Target: thiamine biosynthesis protein ThiS from Burkholderiales.

Target sequence: MRVIVNQIAKEVSDGSTIDDVLLLIDAKPPFAVAINYEFVPKTRHAEEVLREGDEMEVISPVTGG

Starting antibody Fv, with heavy (HC) and light (LC) chains each numbered sequentially: VH: EVQLQESGTELVKPGASVKISCKASGYTFTGYYMHWVKQRPEQGLEWIGYINPYDGYTKYNEKFKVKATLTADQSSSTAYMQLNSLTSEDSAVYFCKRSDKRSGGDDYWGQGTTLTVSS VL: DIELTQSPSSLSASLGGKVTITCKASQDVIIFLGWYQHKPGKGPRLLIHYANRLRPGIPSRFRGSGSGRDYSFSISNLEGGDIATYYCLQNFHSPTFGGGTKLEIK

The predicted pose of the binder on its target:
Amino acid sequence: MRVIVNQIAKEVSDGSTIDDVLLLIDAKPPFAVAINYEFVPKTRHAEEVLREGDEMEVISPVTGG
Amino acid sequence: EVQLQESGTELVKPGASVKISCKASGYTFTGYYMHWVKQRPEQGLEWIGYINPYDGYTKYNEKFKVKATLTADQSSSTAYMQLNSLTSEDSAVYFCKRSDKRSGGDDYWGQGTTLTVSS
Amino acid sequence: DIELTQSPSSLSASLGGKVTITCKASQDVIIFLGWYQHKPGKGPRLLIHYANRLRPGIPSRFRGSGSGRDYSFSISNLEGGDIATYYCLQNFHSPTFGGGTKLEIK
């Protein structure tokens, strides 16, 4: 299935979770994740299943300037 | 066409409970979070919480954790919000809302449910 | 809970002009801040998400900026259709709205 990760299309297996996609893009902590503008807490990343066309944002917190 | 049909106007007594419904049509109900928003003229908009109808996961604004209970029924494509121990502060218009993940669209909002809590 | 202090509470401006609205969060929301337009008789409309990203179909005369705790929103080339109440919203934690800014155009 196709998902959008930080505005870039990715092909992932059906049933992929947020954690699966984070691994695919080699995301480095710390980060915050949203699906379709919905913030998803870290405790949900292993359980939140993505669907066709979902938009995922992986955002690093900015400390200071 | 995506449509969110809310239950109609409710007039209730203090101390009672009410269950507001939001029937979804025109899309896969389990594919999107359902949010609830409270509107009062002097308080503006307040986000109550959301439910993921796929697995029943909920998240609440701390202010509403005791006041509101969100549920979803997949078989009827209907989200519910129960408000408990009603007071005059609960008199408001309540919206259900679904985000639009497609390019160029607005969020989808129900028509609103007016709740009046009075003796 | 995160409180959003939105300023000003009301604005009056001329057609073709520009207005700026600010939103200050009680703690860092890491750009999880959006801007909604709300007109009477309609549901609120999301204009900007992630602090500065316009929703598709929203004119570029709407702009957002900021990070951390301090965010701003502006409307340039004001049109009569921009008469509305505008809200900031954070959803990094449990969502909360700002107090709103009522815009009138003379």

All structures and binding outcomes here were computed predictions, and none was measured experimentally.

## Round 1

HC tyrosine 57 to glutamine (CDR-H2) with LC glycine 34 to leucine (CDR-L1) was a predicted loss for binding. Neither this variant nor the starting design could be placed reliably on the target, so contacts offered no explanation. The starting design remained the reference, the best design so far.

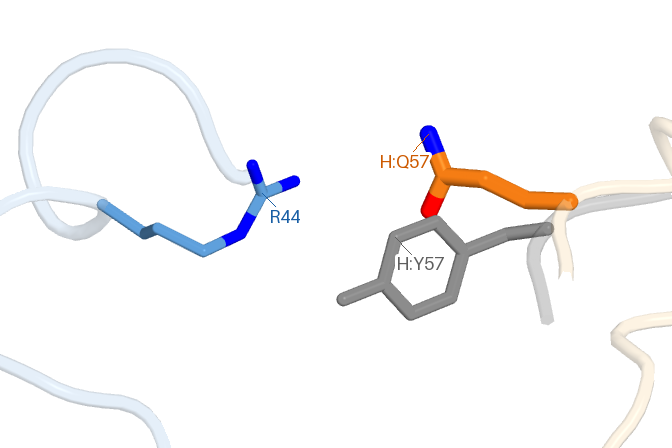
HC tyrosine 57 to glutamine near target Arg44, with the old binder laid onto the new pose (old side chain gray, new orange, target residues blue). Throughout, dashed lines are the polar contacts of just the one model drawn; the text counts only contacts that most of the models share.

## Round 2

The variant with HC lysine 101 to histidine (CDR-H3) and LC leucine 89 to glutamate (CDR-L3) showed no predicted gain or loss. Its position on the target was still uncertain, and neither edit was kept.

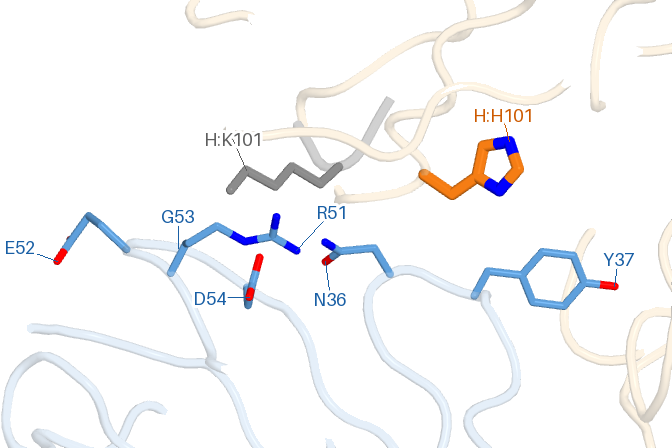
HC lysine 101 to histidine, with target Asn36, Tyr37 and Arg51 through Asp54.

## Round 3

The modelled effect of HC asparagine 52 to arginine, HC tyrosine 54 to arginine and LC phenylalanine 32 to tyrosine was negative. Two added positive charges in CDR-H2 may have been unfavorable, but there was no trustworthy pose, and the CDR-L1 edit could also have mattered. All were discarded.

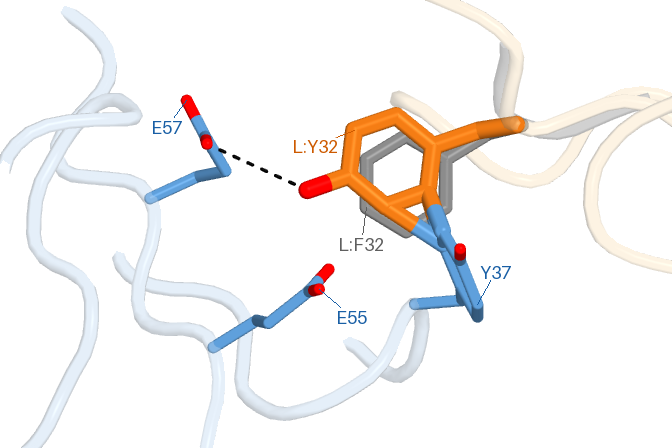
LC phenylalanine 32 to tyrosine, with target Tyr37, Glu55 and Glu57 and the old binder overlaid on the new pose.

## Round 4

For HC glycine 31 to serine (CDR-H1) with LC phenylalanine 92 to glutamine (CDR-L3), the computed verdict was inconsequential. A defined pose did appear, with HC Ser31 grazing target Arg51 and Asp54 and LC Gln92 resting against target Phe39. The reference stayed unchanged.

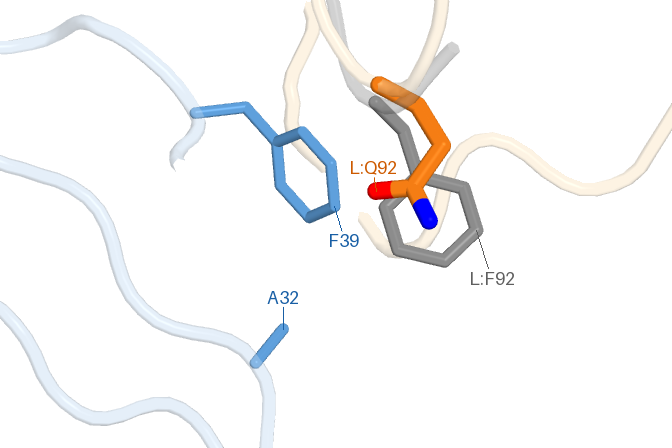
LC phenylalanine 92 to glutamine, with target Ala32 and Phe39.

## Round 5

Predicted affinity after HC tyrosine 57 to arginine and HC serine 99 to threonine (CDR-H3) stood below that of the reference. No dependable pose showed why, and both edits were dropped.

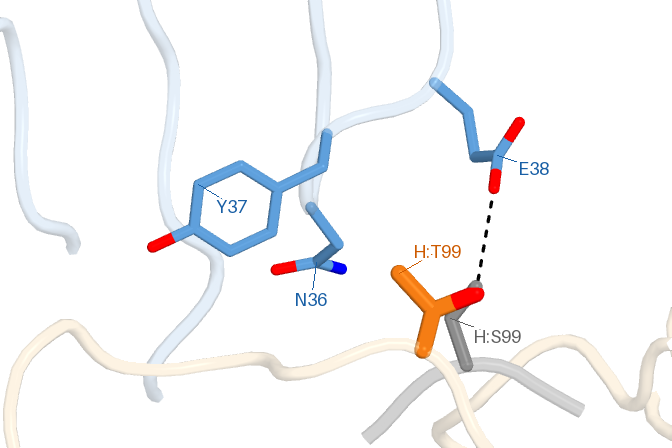
HC serine 99 to threonine, with target Asn36, Tyr37 and Glu38.

## Round 6

The model indicated that LC isoleucine 30 to methionine and LC leucine 33 to isoleucine, both in CDR-L1, left binding about the same. Unlike the reference, this variant settled into place: LC Met30 lay against the nonpolar target residues Ala32, Ile59 and Pro61, and the LC Ile33 backbone hydrogen-bonded to target Tyr37. Neither edit was carried forward.

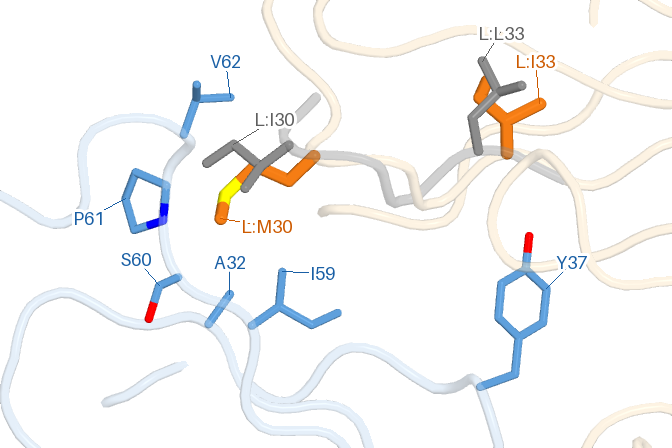
LC isoleucine 30 to methionine and leucine 33 to isoleucine, with target Ala32, Tyr37, Ile59 and Pro61.

## Round 7

HC tyrosine 33 to methionine (CDR-H1) with HC tyrosine 57 to isoleucine was a loss for modelled binding. Both edits gave up an aromatic ring and a hydroxyl, but the placement was too uncertain to tie the loss to a contact. The reference stood.

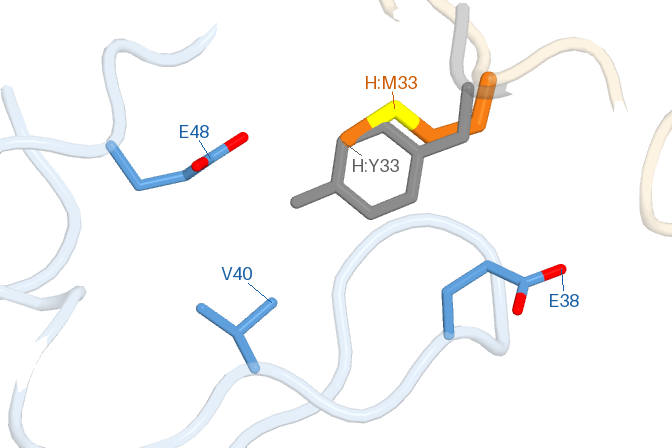
HC tyrosine 33 to methionine, with target Glu38, Val40 and Glu48.

## Round 8

The variant with HC tyrosine 57 to glutamate and LC arginine 53 to glycine (CDR-L2) was predicted to bind worse and was dropped. It too lacked a reliable pose. Polar, basic, aliphatic and acidic replacements of HC Tyr57 had now all accompanied losses, suggesting that the tyrosine mattered, although it was never edited alone.

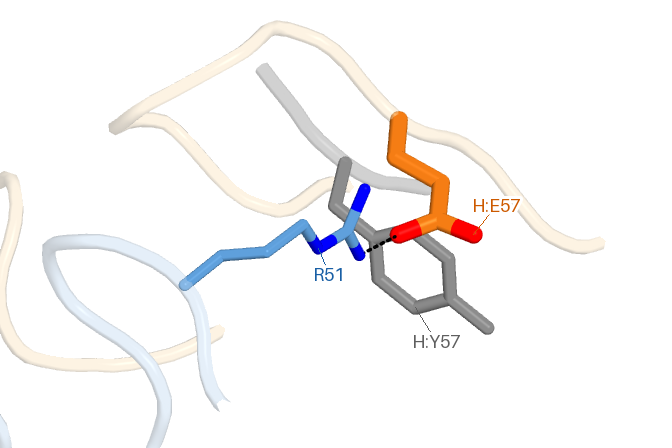
HC tyrosine 57 to glutamate, with target Arg51 and the old binder overlaid on the new pose.

## Round 9

The computed effect of LC leucine 33 to phenylalanine, LC asparagine 91 to histidine and LC phenylalanine 92 to glutamine was neutral. These CDR-L1 and CDR-L3 edits left the pose unresolved and were not kept.

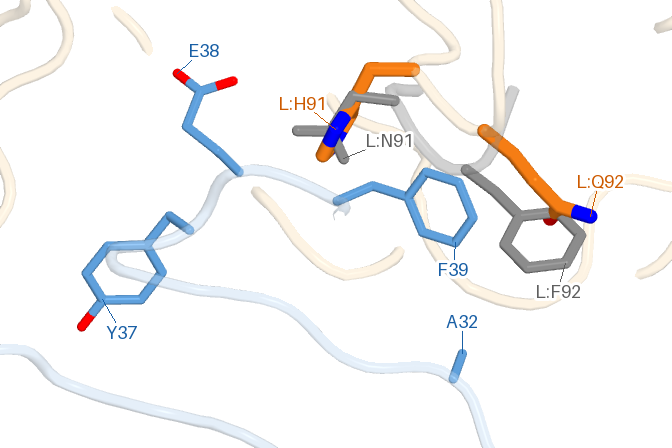
LC asparagine 91 to histidine and phenylalanine 92 to glutamine, with target Ala32, Tyr37, Glu38 and Phe39.

## Round 10

For HC arginine 102 to proline (CDR-H3) with LC proline 95 to tyrosine (CDR-L3), the predicted verdict was beneficial. Where the reference had no settled pose, HC Pro102 now nestled against target Asn36, Tyr37 and Glu55, and LC Tyr95 hydrogen-bonded to target Glu38. Proline restricts the backbone and may have held CDR-H3 in a fitting shape, though either edit could have driven the gain. This variant became the reference.

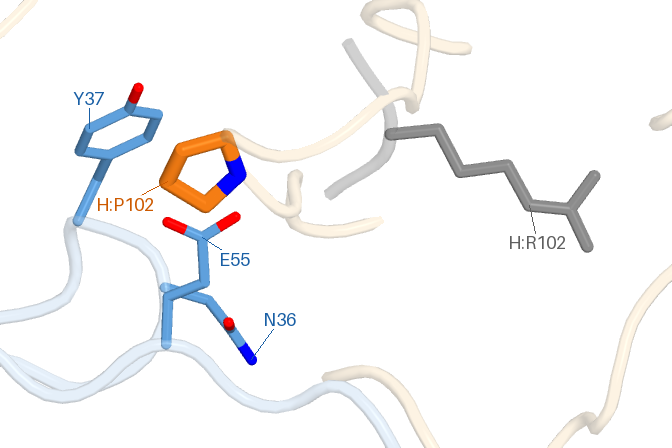
HC arginine 102 to proline, with target Asn36, Tyr37 and Glu55 and the old binder overlaid on the new pose.

## Round 11

Expected affinity after HC serine 99 to glutamine and LC arginine 55 to glutamine (CDR-L2) stood above that of the reference. HC Ser99 had only brushed target Glu38, whereas the longer glutamine lay against target Asn36. LC Arg55 had made no lasting contact, but Gln55 pressed against target Tyr37 and hydrogen-bonded to it. Framework residue LC Leu46 also met that ring, so enclosing it more fully plausibly helped. Both edits were kept.

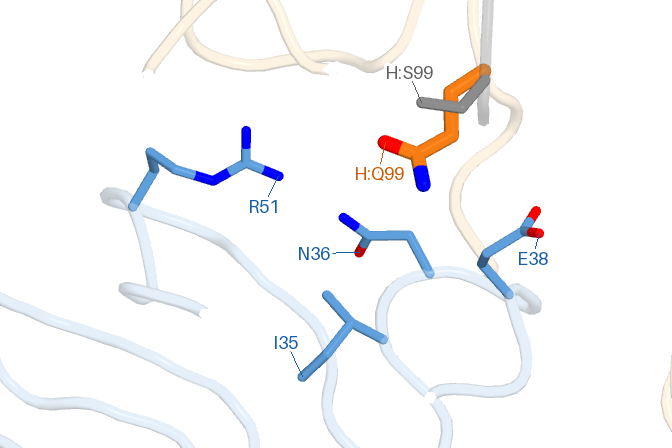
HC serine 99 to glutamine, with target Ile35, Asn36, Glu38 and Arg51.

## Round 12

The model indicated that HC proline 102 to alanine, LC asparagine 91 to isoleucine and LC tyrosine 95 to proline greatly weakened the interface. In the reference, HC Pro102 had fitted against target Asn36, Tyr37 and Glu55, while LC Asn91 hydrogen-bonded to the target's Tyr37 backbone and LC Tyr95 to its Glu38. The new side chains could form no such bonds, and the pose became uncertain again. No single edit could be blamed, and all were rejected.

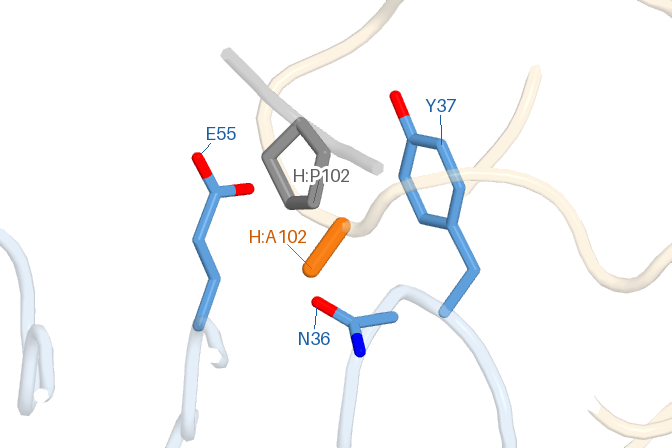
HC proline 102 to alanine, with target Asn36, Tyr37 and Glu55.

## Round 13

HC glycine 31 to leucine with HC tyrosine 33 to asparagine was a predicted gain for binding. HC Gly31 had scarcely reached target Arg51 and Asp54, while leucine leaned on target Glu52. HC Tyr33 had rested on target Glu38 and hydrogen-bonded to Glu48; asparagine, whose amide both donates and accepts hydrogen bonds, instead bonded to target Glu38 and Arg51.

HC Gln99 also gained hydrogen bonds to target Asn36 and Glu38. HC Tyr54 lost contact with target Val49, and HC Asp55 lost its salt bridge to target Arg44 but escaped the like charge of target Glu48. The new contacts apparently outweighed the losses, and both edits entered the reference.

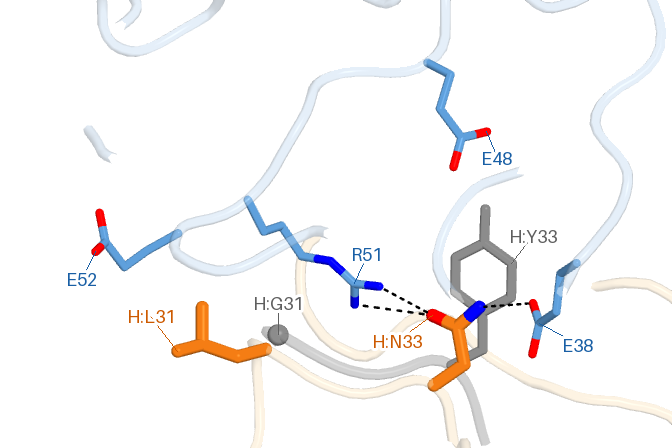
HC tyrosine 33 to asparagine and glycine 31 to leucine, with target Glu38, Glu48, Arg51 and Glu52.

## Round 14

The variant with HC proline 53 to leucine (CDR-H2) and HC proline 102 to valine was predicted to bind far worse and was dropped. HC position 53 only skimmed target Arg51 either way. HC Val102 lost proline's close fit against target Asn36, Tyr37 and Glu55, keeping only faint contact with the latter two.

HC Leu31 left target Glu52, HC Gln99 lost its bond to target Asn36, and HC Lys101 moved its hydrogen bond from the target's Gly53 backbone to that of Glu52. Restored contacts with target Val49 and Arg44 did not compensate. As in round 12, losing HC Pro102 was a likely but unisolated cause.

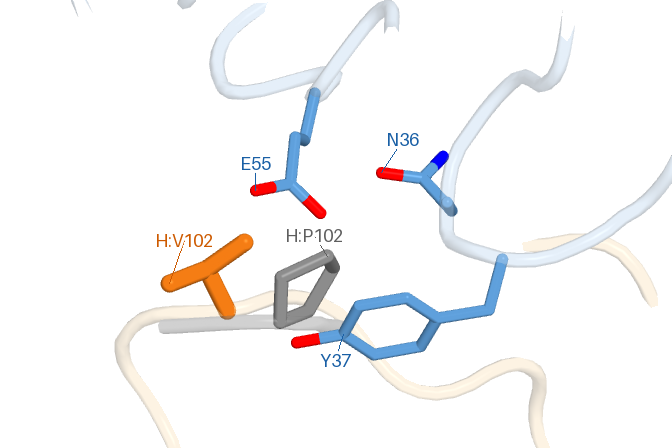
HC proline 102 to valine, with target Asn36, Tyr37 and Glu55.

## Round 15

The modelled effect of HC aspartate 107 to threonine (CDR-H3), LC tyrosine 50 to phenylalanine and LC asparagine 52 to glycine (both CDR-L2) was positive. LC Phe50 kept the ring's contacts with target Ala34, Tyr37, Glu57 and Ile59 but gave up a hydrogen bond to the Tyr37 backbone. The other two positions made no consistent contact before or after, and HC Asp100 stopped touching target Tyr37. The contacts did not explain the gain. All three edits were kept.

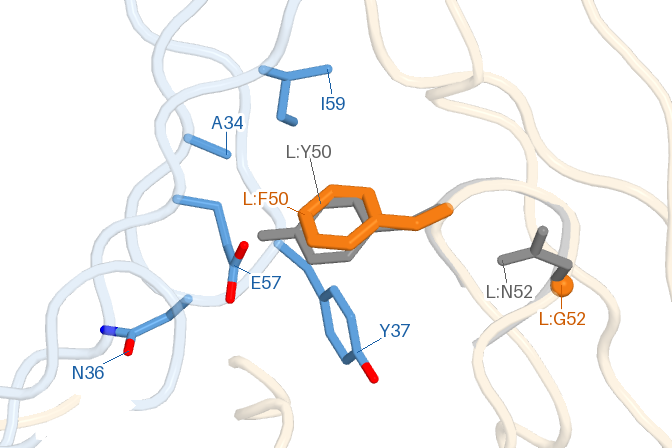
LC tyrosine 50 to phenylalanine and asparagine 52 to glycine, with target Ala34, Tyr37, Glu57 and Ile59.

## Final design

The round 15 variant was the best overall, combining the edits of rounds 10, 11, 13 and 15. It had a confidently modelled interface and was predicted to bind far better than the start.

Final sequence: VH: EVQLQESGTELVKPGASVKISCKASGYTFTLYNMHWVKQRPEQGLEWIGYINPYDGYTKYNEKFKVKATLTADQSSSTAYMQLNSLTSEDSAVYFCKRQDKPSGGDTYWGQGTTLTVSS VL: DIELTQSPSSLSASLGGKVTITCKASQDVIIFLGWYQHKPGKGPRLLIHFAGRLQPGIPSRFRGSGSGRDYSFSISNLEGGDIATYYCLQNFHSYTFGGGTKLEIK

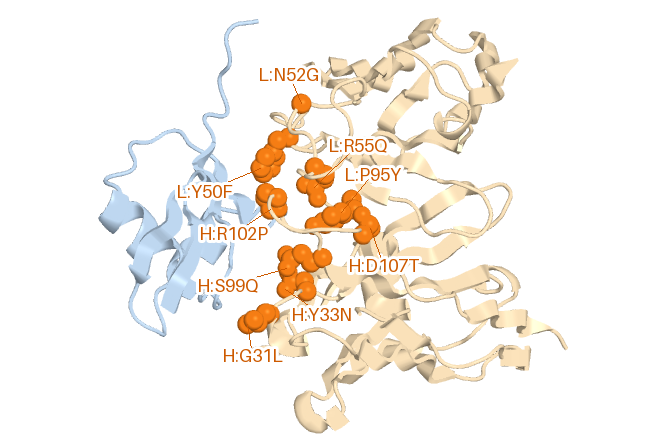
The final complex, with the target pale blue, the binder pale orange and side chains differing from the start as orange spheres.

## What the target wanted

The predictions favored surrounding target Tyr37 with HC Pro102 and LC Leu46, His49, Phe50 and Gln55, with LC Asn91 bonding to its backbone. At target Asn36, Glu38 and Arg51 they favored neutral hydrogen-bonding amides, notably HC Asn33 and Gln99, supported by HC His35 and Asn52.

Nonpolar side chains at LC 30, 31, 32, 50 and 92 covered target Ala34, Phe39, Ile59 and Pro61. HC Leu31, Tyr54 and Tyr57 rested on target Glu52, Arg51 and Arg44 respectively, HC Ser103 hydrogen-bonded to target Glu55, and LC Arg53 formed a salt bridge with target Glu57.

The predictions argued most against replacing HC Pro102, even with alanine or valine, and against replacing HC Tyr57. Because every round combined edits, these preferences remained inferences about individual positions.